Mutational analysis of a nanobody against a DUF7352 domain-containing protein

The target is a DUF7352 domain-containing protein.

Target sequence: MKKIFKYPFESNEIIYLPVGAKILSIKLQRGKPVIYAIVNTLVKGIEPYEFIAVCTGEDADKIEDYKFIGTLMFGNNQTYVEHIFYRKVDVVI

Starting nanobody, numbered sequentially along the chain: QVQLQESGGGLVQAGGSLRLSCVASGRILDSNRMVWFRQAPGKERKFVAAIRRGRTSYAESVKGRFTISRDNAKNTVHLQMNSLKPEDTAVYYCHSLDYRTGEHYWGKGTQVTVSS

Predicted starting complex, target first:
Amino acid sequence: MKKIFKYPFESNEIIYLPVGAKILSIKLQRGKPVIYAIVNTLVKGIEPYEFIAVCTGEDADKIEDYKFIGTLMFGNNQTYVEHIFYRKVDVVI
Amino acid sequence: QVQLQESGGGLVQAGGSLRLSCVASGRILDSNRMVWFRQAPGKERKFVAAIRRGRTSYAESVKGRFTISRDNAKNTVHLQMNSLKPEDTAVYYCHSLDYRTGEHYWGKGTQVTVSS
């Protein structure tokens, strides 16, 4: 059975999701950044994802092999903006 | 509540150096993303440099000339600005973000003026 769950976000952190997770979006919920993903509740394994935040005008060479997920606009006037990218981290062992 | 105060701006000749400081009135964790922005007259505020957990990044226009660092014991972030150019003239702002809480703060800015 597949469900949509939310996960906390931190930049340059490894976030573990259930194996085969489909990442949908990133949003601010009550000012806190959260990731939404479709997951299979019948799978028991987890796999690592790396998420990274890049401001407008920041060097973006580091995200060349990442996928874009969304833009976070902080504050009532949305004066601070970050663009969020991710990749699945391969575990070789 | 955290308040941020920038200092160290001023007038400097092209090729010169300045060191900006951003002091927080409340605790800033190493996990907080600290960013320097700058805004020239009549222009949009632009990214300069960021630091979080010792990882740094820069705008292309300042790479190799500017260095961001932090001193967590003093609740302070620094921007060392070398080889300054007239194009670096702007008000420089510090910003703090805690991803866990979504709390974020702007400083009031410090003026940097680079004469030719």

All structures and effects described here are computed predictions, and none has been tested by experiment.

For binding to the target, A59R is predicted to be harmful. Both side chains at this CDR2 position only graze target G57, but nanobody F47, K63 and W106 lose interactions, suggesting that the bulky arginine disturbs how the framework sits. The starting nanobody remains the working design.

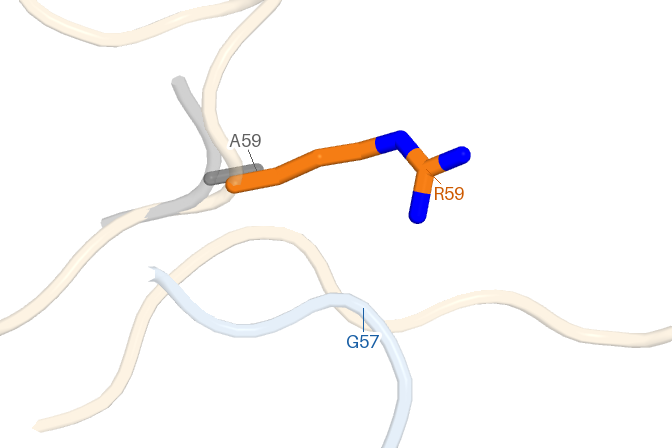
A59R beside target G57, with the old side chain in gray, the new one in orange and the target in blue. Only one of the repeated predictions is pictured each time, with dashes for its possible hydrogen bonds; the description keeps to bonds found in a majority of the models.

The R55G variant's predicted affinity is lower than the working design's. This CDR2 position no longer rests against target N12, and although nanobody R52 and H104 gain contacts, nanobody R33 and V35 lose theirs with target Y80. Glycine may loosen the loop enough to shift the interface.

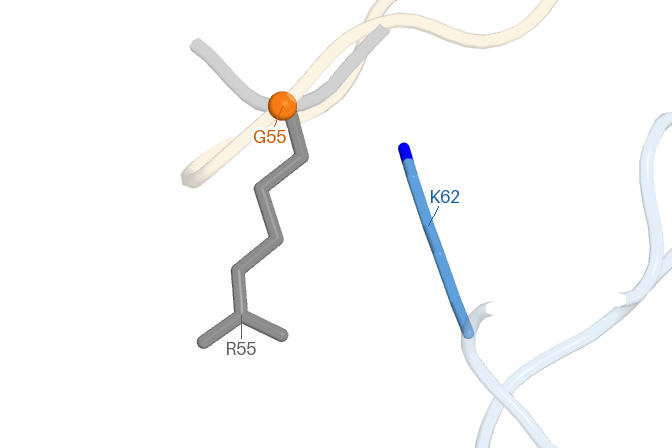
R55G near target K62, with the old nanobody superimposed on the new pose.

In the A59P variant, modelled binding is weaker than in the working design. Proline makes little contact itself, and neighbouring nanobody Y58 loses its backbone hydrogen bond to target D59. The ring probably restricts the backbone geometry that this pairing needs.

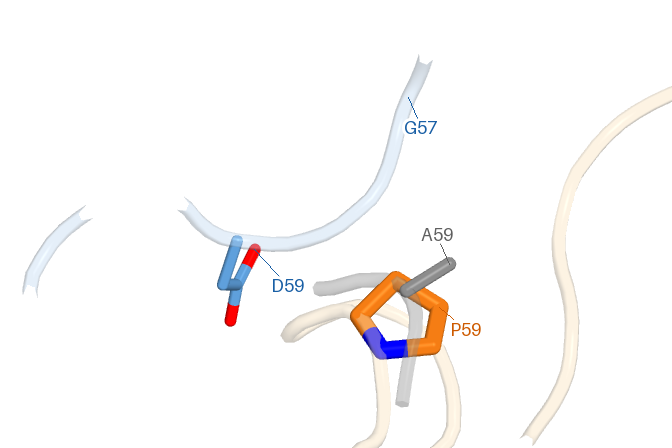
A59P with target G57 and D59.

R55Q is predicted to be inconsequential for binding. Glutamine lies against target N12, as arginine does, and adds a hydrogen bond to it. That bond may merely replace one with water, and the mutation is not kept.

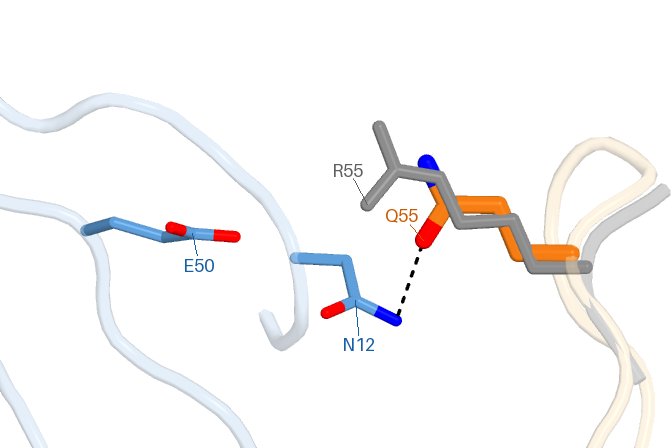
R55Q with target N12 and E50.

The Y99R variant's computed affinity falls below the working design's. The CDR3 tyrosine nestles among target F9, E10, S11, P33 and E82 and hydrogen-bonds to E82. Arginine retains the F9 contact and forms a salt bridge with E82, which apparently cannot make up for the ring's broad packing.

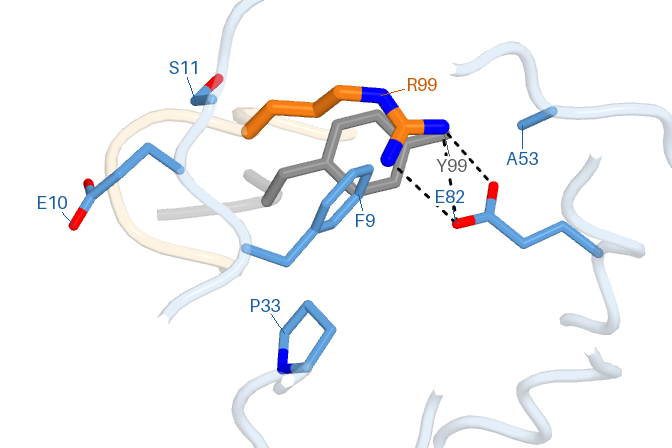
Y99R with target F9, E10, S11, P33, A53 and E82.

In the Y58N variant, binding is expected to be about as strong as in the working design. This CDR2 residue hydrogen-bonds to target D59 backbone to backbone, so the bond survives the change of side chain. Tyrosine is retained.

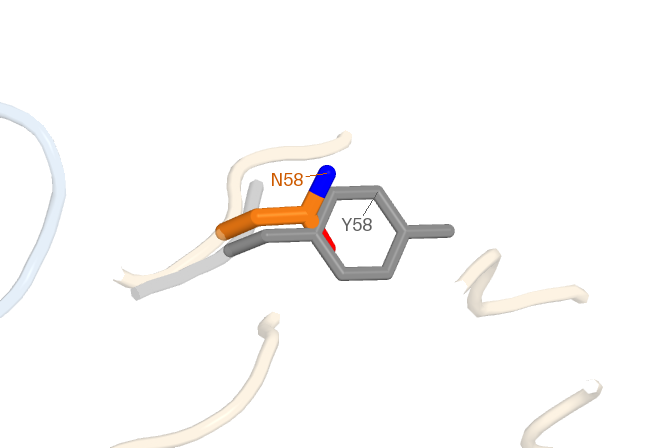
Y58N, with no target residue near enough to draw.

The CDR3 mutation L97F is predicted to impair binding. Leucine contacts target F74 and Y80, whereas phenylalanine keeps only F74, and nanobody R33 and V35 also lose their hold on Y80. Although nanobody H104 now reaches that tyrosine, the larger side chain seems to fit this aromatic patch poorly.

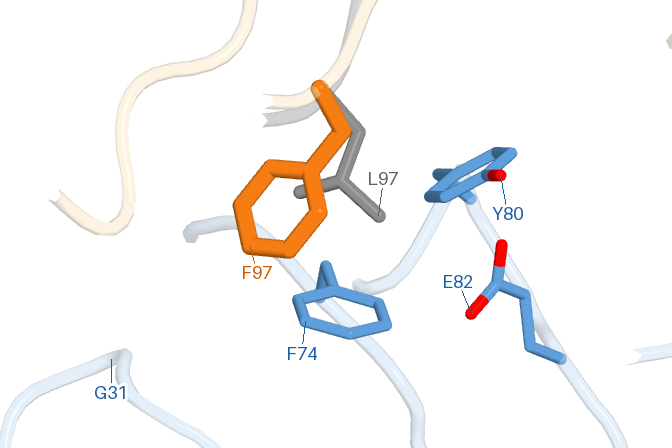
L97F with target G31, F74, Y80 and E82.

The Y99N variant's predicted affinity is far lower than the working design's. Asparagine contacts only target E10, giving up the other packing and the hydrogen bond to target E82, while nanobody R100 slips off E10. The short polar side chain probably leaves the tyrosine's site largely empty.

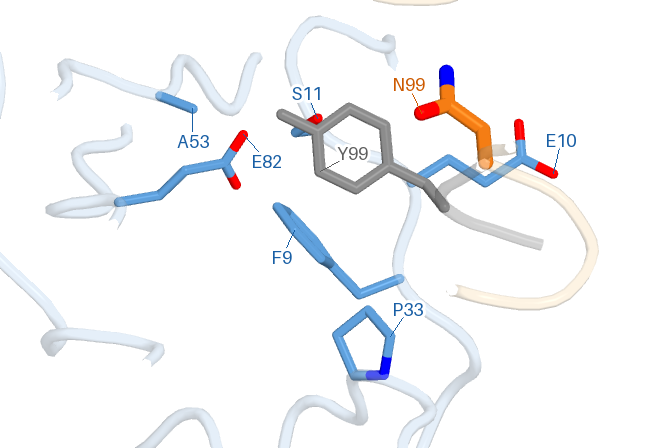
Y99N with target F9, E10, S11, P33, A53 and E82.

In the T101N variant, modelled binding roughly matches that of the working design, which is unchanged. Either residue at this CDR3 position merely brushes target G31 and K32, consistent with a peripheral role.

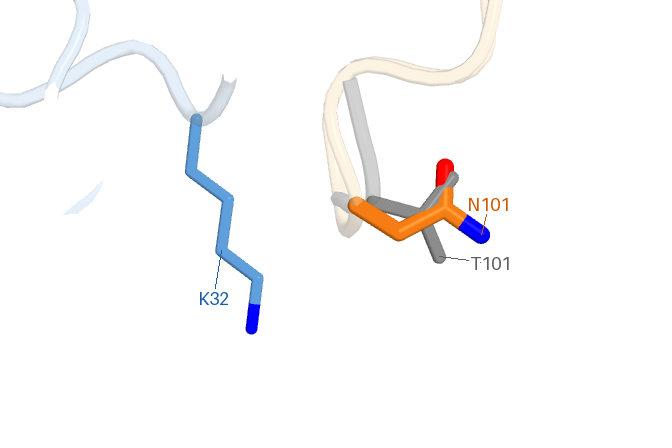
T101N beside target K32.

For binding, R55V is predicted to make little difference and is not adopted. Valine gives up target N12 and finds no stable partner. That contact therefore appears dispensable, which supports a backbone explanation for the cost of glycine here.

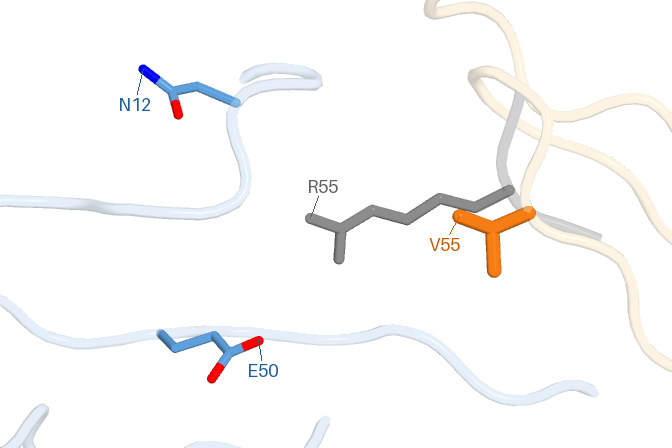
R55V with target N12 and E50.

The H95N variant's computed affinity is lower than the working design's. Both residues at this CDR3 position lie against target Y80, so the contacts do not explain the loss. The histidine ring may offer the tyrosine a better surface than a small amide does.

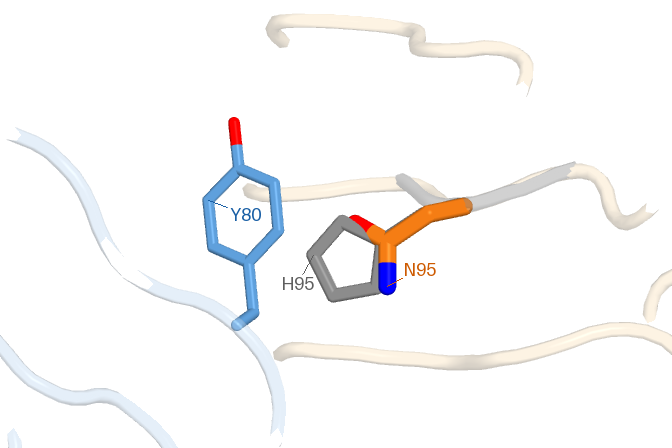
H95N beside target Y80.

In the Y99V variant, predicted binding is much weaker than in the working design. Valine only skims target F9, E10, S11 and P33, and its side chain cannot hydrogen-bond to target E82. Hydrophobicity without the tyrosine's reach and hydroxyl seems insufficient.

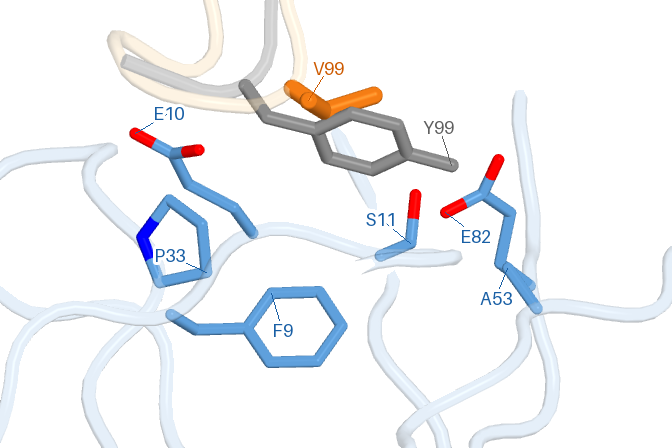
Y99V with target F9, E10, S11, P33, A53 and E82.

For binding to the target, the CDR1 mutation R33K is predicted to be beneficial. Lysine preserves the salt bridges to target E58 and E82 and trades a hydrogen bond to target Y80 for one to the backbone of target A53. Its compact charged group may fit better between the glutamates. Elsewhere, target D59 loses both its backbone bond to nanobody Y58 and its unfavorable proximity to nanobody E60. This variant becomes the working design.

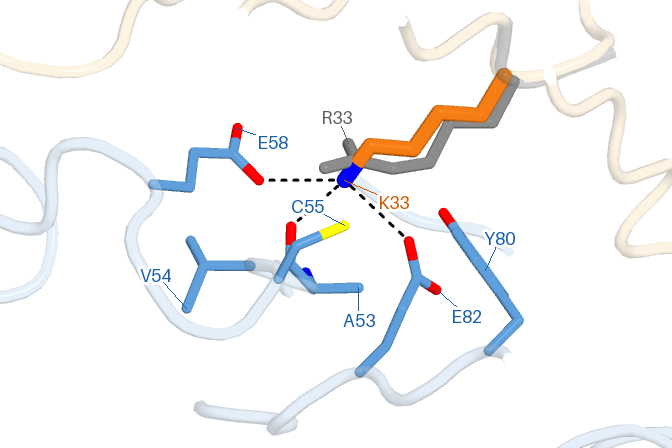
R33K with target A53, V54, C55, E58, Y80 and E82.

The S57A variant's expected affinity is lower than that of the new working design. Alanine at this CDR2 position still touches target E58 but lacks the hydroxyl that hydrogen-bonds to it, the likely cause of the loss. Nanobody E60 also returns close to the like-charged target D59.

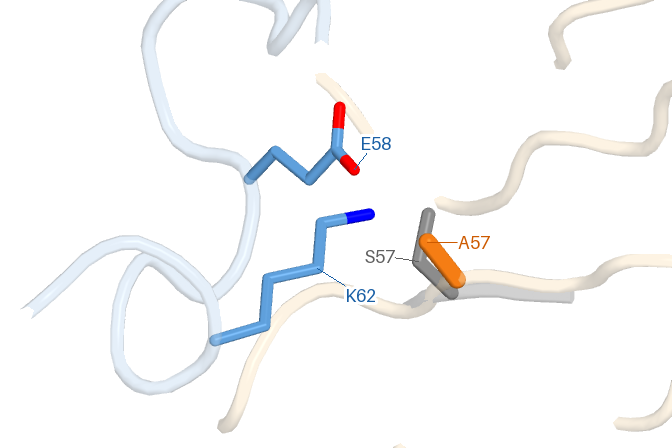
S57A with target E58 and K62.

In the R55I variant, modelled binding is about as strong as in the working design. Isoleucine makes only glancing contact with target N12, again suggesting that packing here contributes little. Arginine stays.

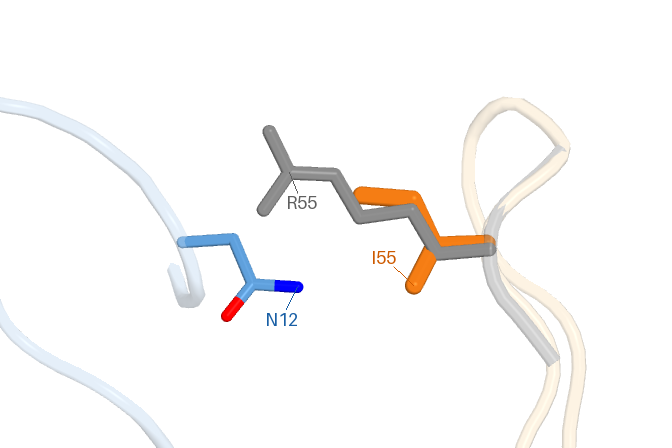
R55I beside target N12.

The CDR2 mutation R53K is predicted to have little effect on binding and is not carried forward. Arginine forms salt bridges with target E10 and E13, and lysine only with E13. Nanobody R52 also loses its bridge to E13, and nanobody R100 its packing against E10. These interactions may be worth little because water competes for the charged groups.

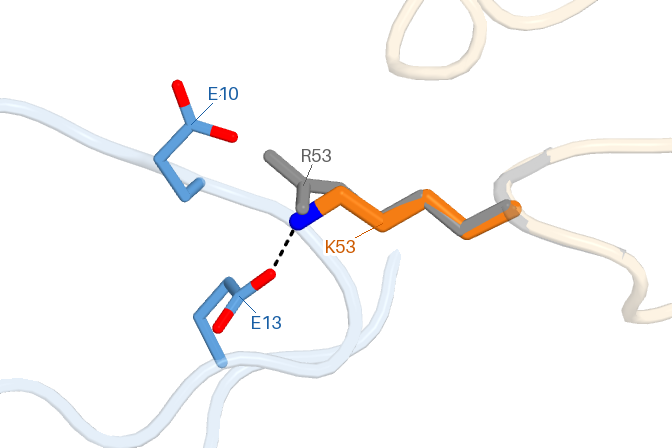
R53K with target E10 and E13.

The H104S variant's computed affinity is about the same as the working design's. Serine at this CDR3 position keeps the contact with target F74 but drops the hydrogen bond to the backbone of target G75, which thus seems expendable. Histidine is retained.

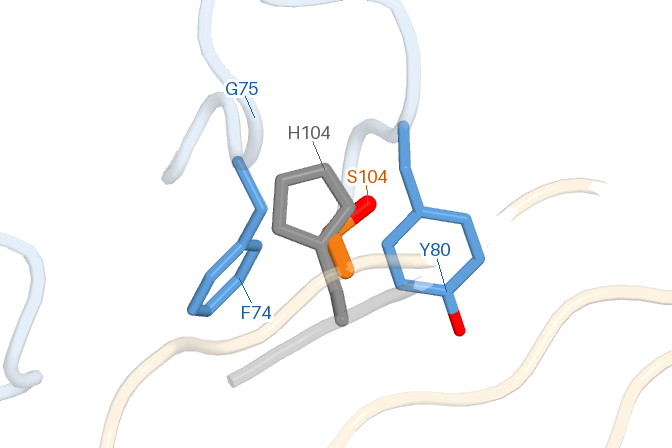
H104S with target F74, G75 and Y80.

In the R52I variant, predicted binding is stronger than in the working design. This CDR2 position gives up salt bridges to target E10 and E13 and instead settles against target S11 and N12. Nanobody R53 takes over its hydrogen bond to the S11 backbone and replaces nanobody R55 against N12, while nanobody V35 gains contact with target C55. With R53 already serving both glutamates, a nonpolar neighbour may be more useful than another positive charge. R52I joins R33K in the working design.

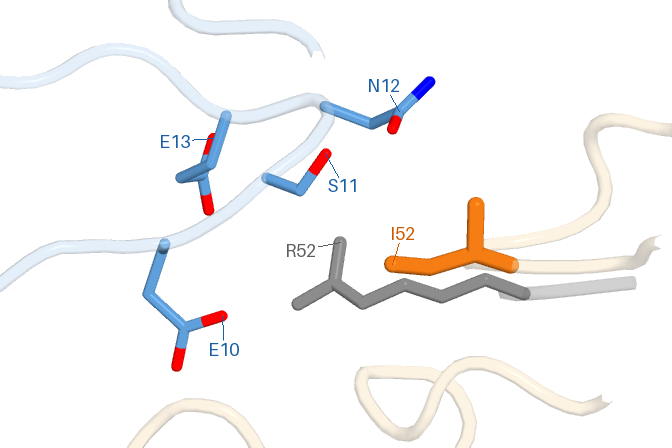
R52I with target E10, S11, N12 and E13.

Y99N, made on this new background, is predicted to be very harmful to binding. Asparagine touches target F9 and S11 and hydrogen-bonds to S11, but loses the tyrosine's contacts with target P33, A53 and E82. Nanobody V35, I52 and R53 also lose some of their new interactions, suggesting that the tyrosine helps seat the surrounding interface.

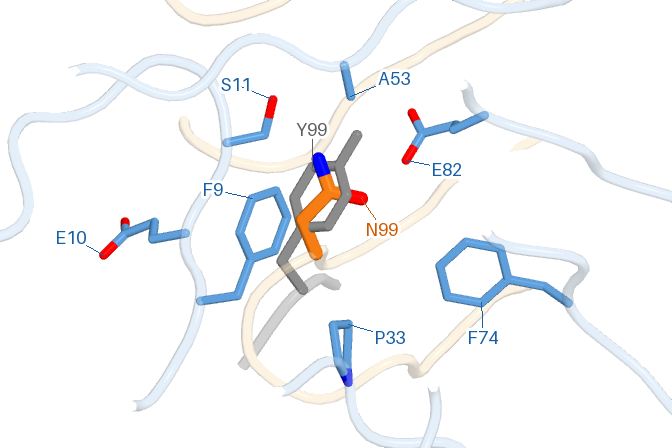
Y99N with target F9, E10, S11, P33, A53, F74 and E82.

The best design overall is R33K+R52I, which is predicted to bind far better than the starting nanobody and has a confidently modelled interface.

Final sequence: QVQLQESGGGLVQAGGSLRLSCVASGRILDSNKMVWFRQAPGKERKFVAAIIRGRTSYAESVKGRFTISRDNAKNTVHLQMNSLKPEDTAVYYCHSLDYRTGEHYWGKGTQVTVSS

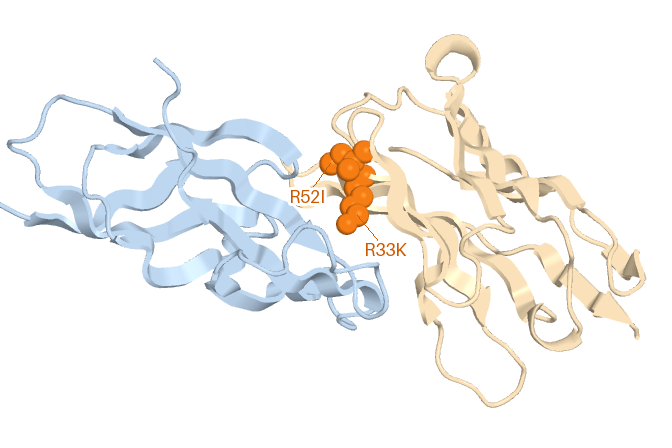
The final complex, with the target in pale blue, the nanobody in pale orange and the side chains changed by R33K+R52I as orange spheres.

The predictions favor a binder anchored by tyrosine at position 99, where the ring meets target F9, S11, P33 and A53 and the hydroxyl bonds to target E82. Nanobody position 33 does better with lysine than arginine between target E58 and E82, and position 57 benefits from a hydroxyl directed at target E58. Along target E10 to E13, the preferred nanobody pairing is nonpolar I52 beside a basic residue at 53. Target F74 and Y80 form an aromatic patch suited to nanobody H95 and L97; nanobody V35, F37 and W106 also cover it, although no variant tests them.

Nanobody positions 55, 58, 101 and 104 appear tolerant, with no predicted gain from the substitutions examined. The predictions argue against replacing the nanobody's Y99, removing the hydroxyl at 57, or introducing phenylalanine at 97, asparagine at 95, glycine at 55, or arginine or proline at 59. Although this face of the target is acidic, they favor well-placed charges and close packing over simply adding arginines.